The target is the bacterial RNA polymerase subunit sigma-70, possibly just one domain of it.

Target sequence: MISDEELIRRCKDNDRFAQKTLFEKYANKMMAICMRYCKNQEDARDLLQDGYYKIFVNIKSFKGESRIDTWMTRIFINLALNQKRLGRNKYDHFEFDPKFEKAQEEVTPTEDIEPQTVLDALNKLPEIYKVVLNMYAVDNMSHKEIAKQLGISVGSSKSRLSRGRVLLNTLLKR

Starting binder sequence: MSEDDKIIPGLGMTKKEFKELYKLLYKKAIKSFLESGDFGDEPKPKFDPFDAFVSEDLPKLLELLRARRR

All structures and binding outcomes here are computed predictions, and none has been measured.

Binder L65, in helix 2, packs against target P109, R165, L168 and N169. Compared with the incumbent, the best design so far, is L65M enhancing, neutral or detrimental for affinity?

Prediction: Strongly detrimental. The mutant has no reliable bound arrangement, so its contacts are unknown. Methionine is also hydrophobic, but its longer, more flexible chain may fit less well than branched leucine. The starting design remains the incumbent.

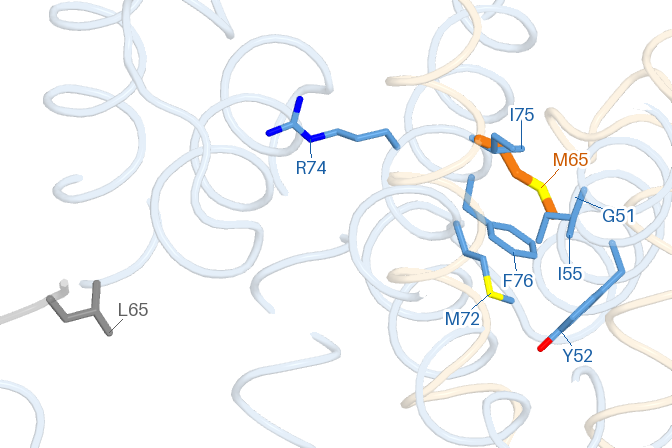
L65M overlaid on the incumbent's pose near target Y52, I55 and F76, with the old side chain gray, the new one orange and target residues blue. Throughout, dashed lines are the polar contacts of just the one model drawn; the text follows the consensus of the predictions, so the two can differ.

Next door, binder L64 lies against target L133, A137, L161 and R165, with a backbone hydrogen bond to R165. Is L64A expected to increase affinity?

Prediction: No; a large decrease is expected. The binder no longer docks convincingly. Alanine probably leaves this mostly hydrophobic patch unfilled, and the incumbent stays.

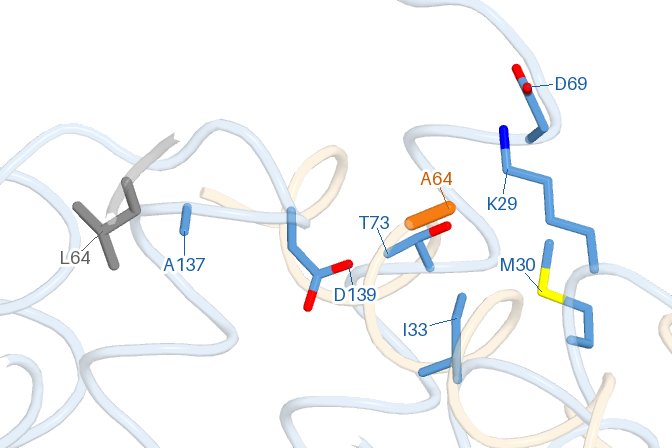
L64A overlaid on the incumbent's pose near target M30, I33 and A137.

Also in helix 2, binder D57 forms a salt bridge with target R36 and touches V138. Does D57E make a better or a worse binder?

Prediction: A much worse binder, with no dependable placement on the target. Glutamate keeps the charge but adds a methylene, which may push the carboxylate out of position for R36. We keep aspartate.

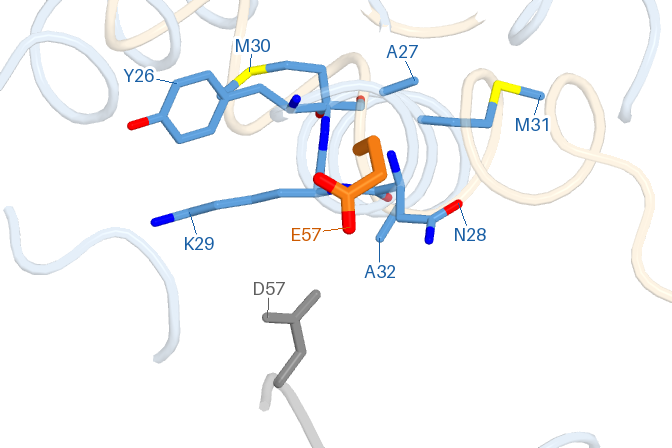
D57E overlaid on the incumbent's pose near target N28, K29 and A32.

Binder K15, in helix 1, rests on target Y53. Is K15R a good idea or a bad idea for binding?

Prediction: Neither, really; binding holds about steady. Arginine still rests on Y53, suggesting that either long, basic side chain serves. Elsewhere, binder R68 loses its packing and salt bridge with target E106, at little apparent cost. The incumbent is unchanged.

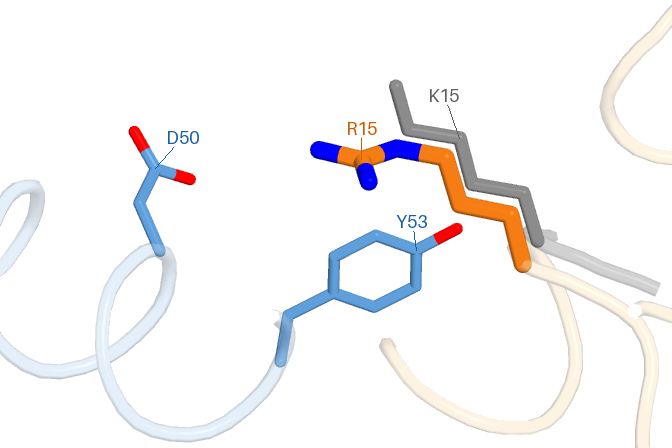
K15R with target D50 and Y53.

Binder V54, in helix 2, sits against target P115. Does V54M favour or disfavour binding?

Prediction: It strongly disfavours binding, and the position of the bound mutant becomes uncertain. Binder F50, F53 and L58 also gather around P115, so there may be no room for a longer side chain. Valine stays.

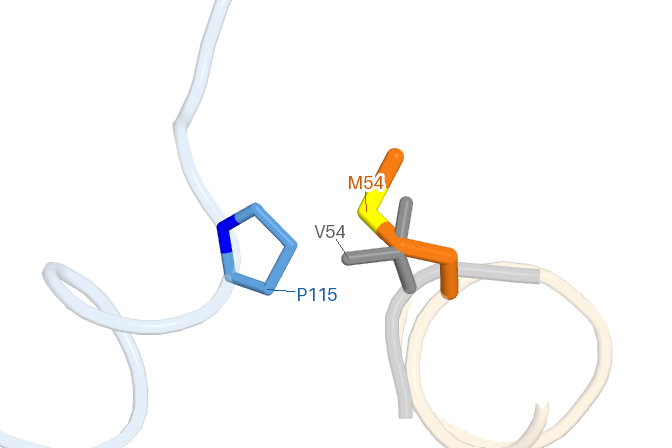
V54M with target P115.

Binder G10, in the loop before helix 1, only grazes target N14 and K60. Would you rate G10E positive, negative or null for affinity?

Prediction: Strongly negative, most likely. No trustworthy complex emerges, and such faint original contacts do not explain why. The loop may need a backbone shape that glycine adopts more easily than other residues. We keep the incumbent.

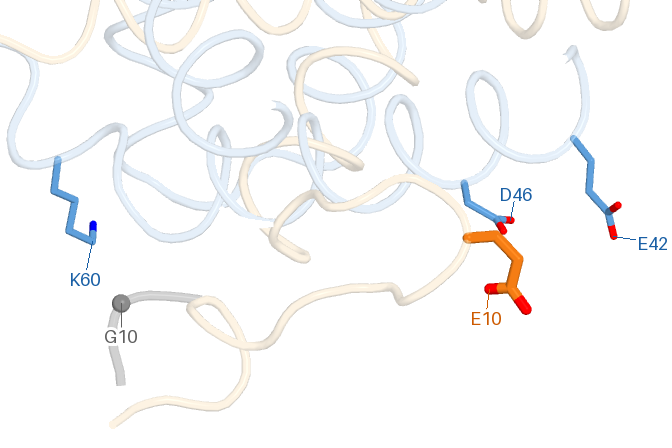
G10E overlaid on the incumbent's pose near target E42, D46 and K60.

Binder Y26, in helix 1, packs against target F23, R45 and L48. How would you classify Y26N: enhancing, neutral or detrimental?

Prediction: Detrimental, and the docking is again unreliable. Small, polar asparagine probably cannot replace the broad surface that the ring offers these side chains. Tyrosine stays.

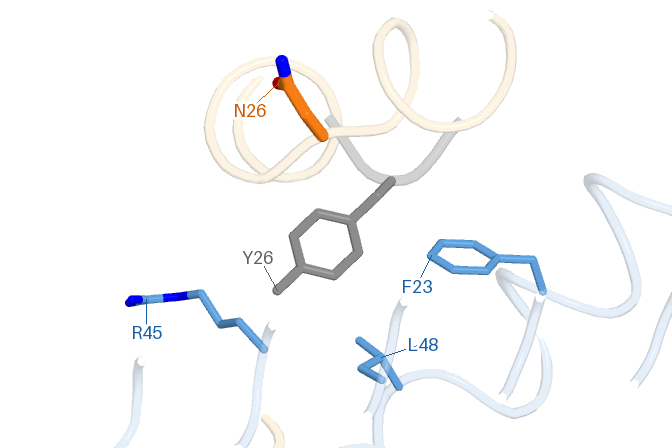
Y26N with target F23, R45 and L48.

Binder A67, in the loop just past helix 2, makes no lasting contact with the target. Is A67G expected to increase affinity?

Prediction: Yes, an increase is expected. Glycine only brushes target R165, while binder L62 gains packing against target T110 and binder R68 loses its contact and salt bridge with target E106. The benefit may be indirect, with a more flexible backbone letting the end of the helix settle differently. The A67G mutant becomes the incumbent.

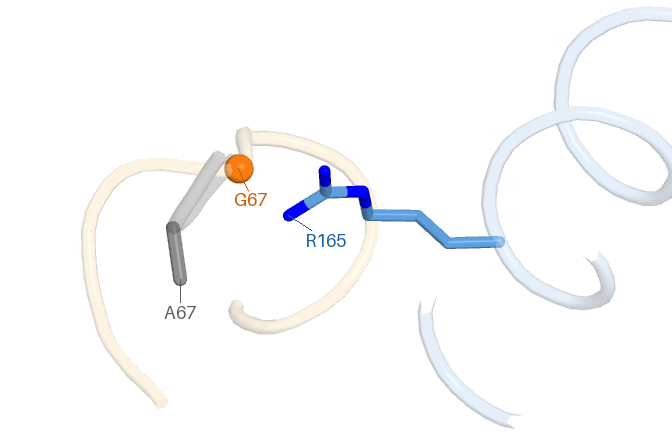
A67G with target R165.

In this incumbent, binder D57 still pairs with target R36 and touches V138. With G67 in place, does D57E give a better or a worse binder?

Prediction: A much worse binder, once more without a credible bound arrangement. The same result in both backgrounds supports the inference that this site needs the right reach as well as the right charge. D57 remains.

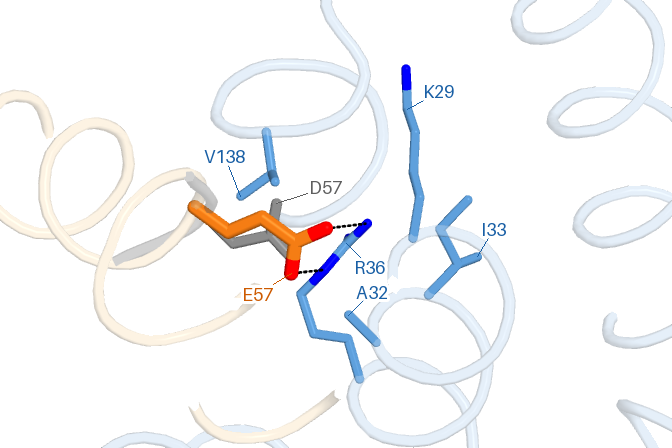
D57E with target A32, R36 and V138.

Binder L64 continues to cover target L133, A137, L161 and R165. What about L64K: good idea or bad idea?

Prediction: A very bad idea; binding drops sharply and the mutant cannot be placed with confidence. Lysine would bring a positive charge into a hydrophobic patch beside R165. Together with L64A, this suggests that the position needs both bulk and nonpolar character. The incumbent stands.

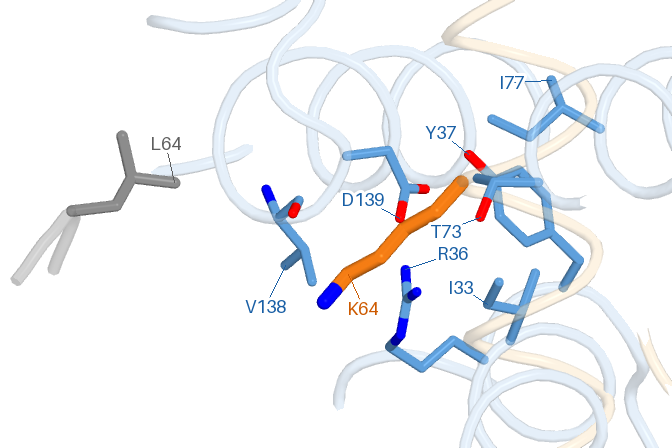
L64K overlaid on the incumbent's pose near target R36, Y37 and V138.

Binder Y22, in helix 1, now touches target F23, Q49 and Y52. Does Y22F favour or disfavour binding?

Prediction: It favours binding. Phenylalanine keeps F23 and Q49 and trades Y52 for L48. Removing the hydroxyl plausibly lets the ring sit more comfortably on this largely nonpolar surface. The gain comes even though binder K28 now lies near the like-charged target K20. Y22F joins A67G in the incumbent.

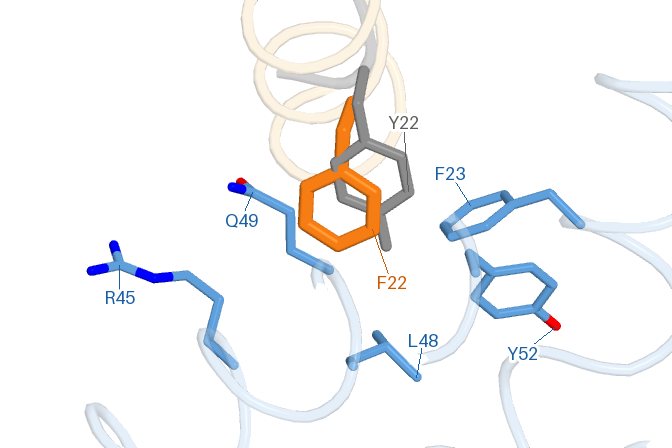
Y22F with target F23, R45, L48, Q49 and Y52.

Binder F53, in helix 2, packs against target R36, P115 and L119. Is F53Y positive, negative or null for affinity?

Prediction: Strongly negative, most likely, with no well-defined complex. The added hydroxyl may crowd its neighbours or be buried without a hydrogen-bond partner. As at position 22, the plain ring is preferred, and it stays.

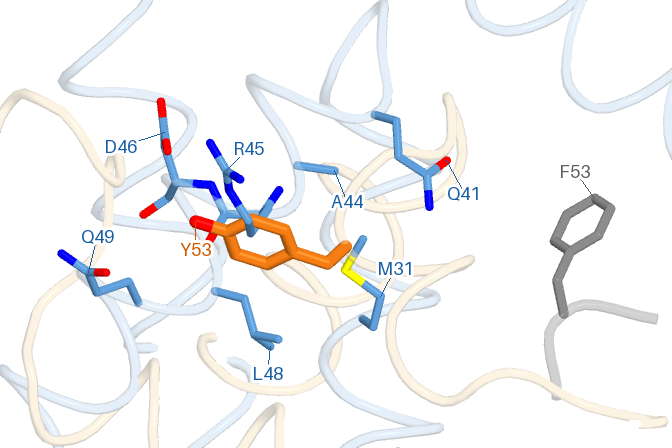
F53Y overlaid on the incumbent's pose near target M31, R45 and L48.

Binder L21, in helix 1, makes only glancing contact with target R16. Is L21F enhancing, neutral or detrimental?

Prediction: Enhancing. The ring packs against target R16 and Q19, probably because it spans a gap that leucine leaves open and offers a flat face to their long side chains. Binder L11 also gains a backbone hydrogen bond to target N14, and binder F22 reaches target Y52. The incumbent now carries L21F/Y22F/A67G.

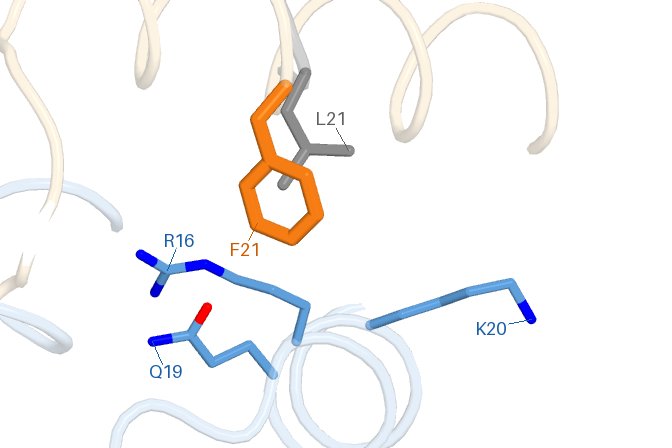
L21F with target R16, Q19 and K20.

Binder F22 now nestles among target F23, L48, Q49 and Y52. Is F22M expected to increase affinity?

Prediction: No; a large decrease is expected. Methionine keeps F23, Q49 and Y52 but misses L48, as tyrosine did. The contact of binder F21 with target R16 and the backbone hydrogen bond from binder L11 to target N14 also disappear. A rigid, nonpolar ring seems to fill this site best and may steady its surroundings. We keep F22.

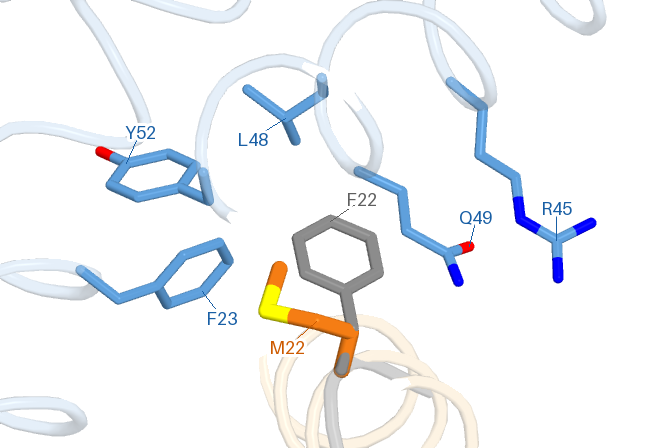
F22M with target F23, R45, L48, Q49 and Y52.

Binder I8, in the loop before helix 1, leans on target Y53. Does I8V make a better or a worse binder?

Prediction: Neither; it stays comparable. Valine still reaches Y53, so the extra carbon of isoleucine appears to add little. The incumbent keeps I8.

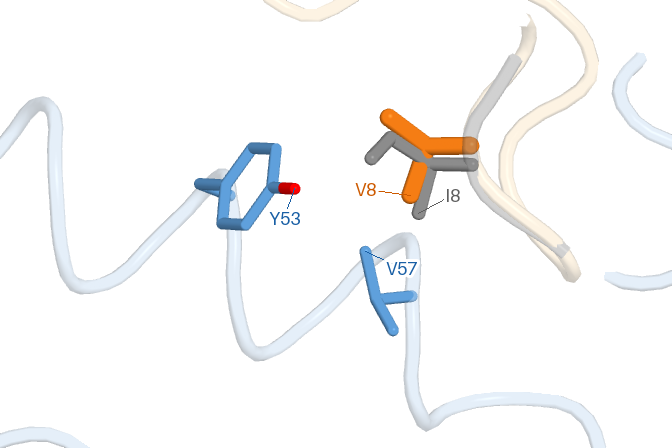
I8V with target Y53 and V57.

The best design overall is therefore L21F/Y22F/A67G, which has a confidently modelled interface and is predicted to bind far better than the starting design.

Final binder sequence: MSEDDKIIPGLGMTKKEFKEFFKLLYKKAIKSFLESGDFGDEPKPKFDPFDAFVSEDLPKLLELLRGRRR

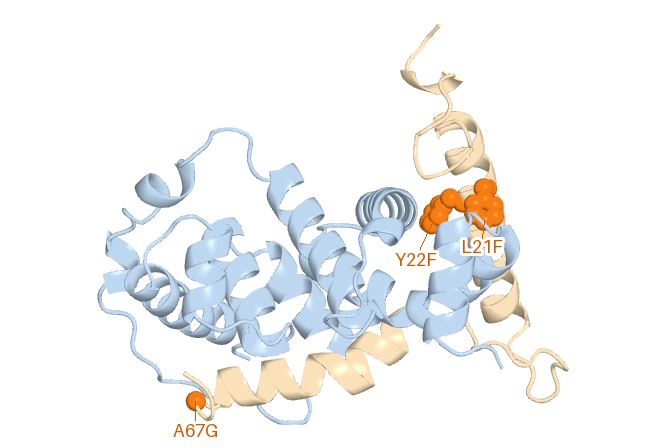
The whole final complex, with the target pale blue, the binder pale orange and the side chains that differ from the start as orange spheres.

What does this target want from a binder? Along helix 1, the predictions favour aromatic rings: F21 against target R16 and Q19, F22 among target F23, L48, Q49 and Y52, and Y26 against target R45 and L48. Along helix 2, they favour closely fitted nonpolar side chains: F53 and compact V54 around target P115, L64 on target L133, A137 and L161, and L65 on target L168 and N169. The short acid D57 is preferred opposite target R36. Binder F18, F47, P49, F50, L58 and L61 also pack in the modelled interface, but their preferences are untested.

In the binder's loops, the predictions favour glycine at 10 and 67, while positions 8 and 15, both on target Y53, tolerate the conservative swaps tried. They argue against methionine at 22, 54 or 65, a hydroxyl on the ring at 22 or 53, a small polar residue at 26, a longer acid at 57, and a small or charged residue at 64. On helix 2 especially, even a chemically similar replacement can carry a large predicted cost.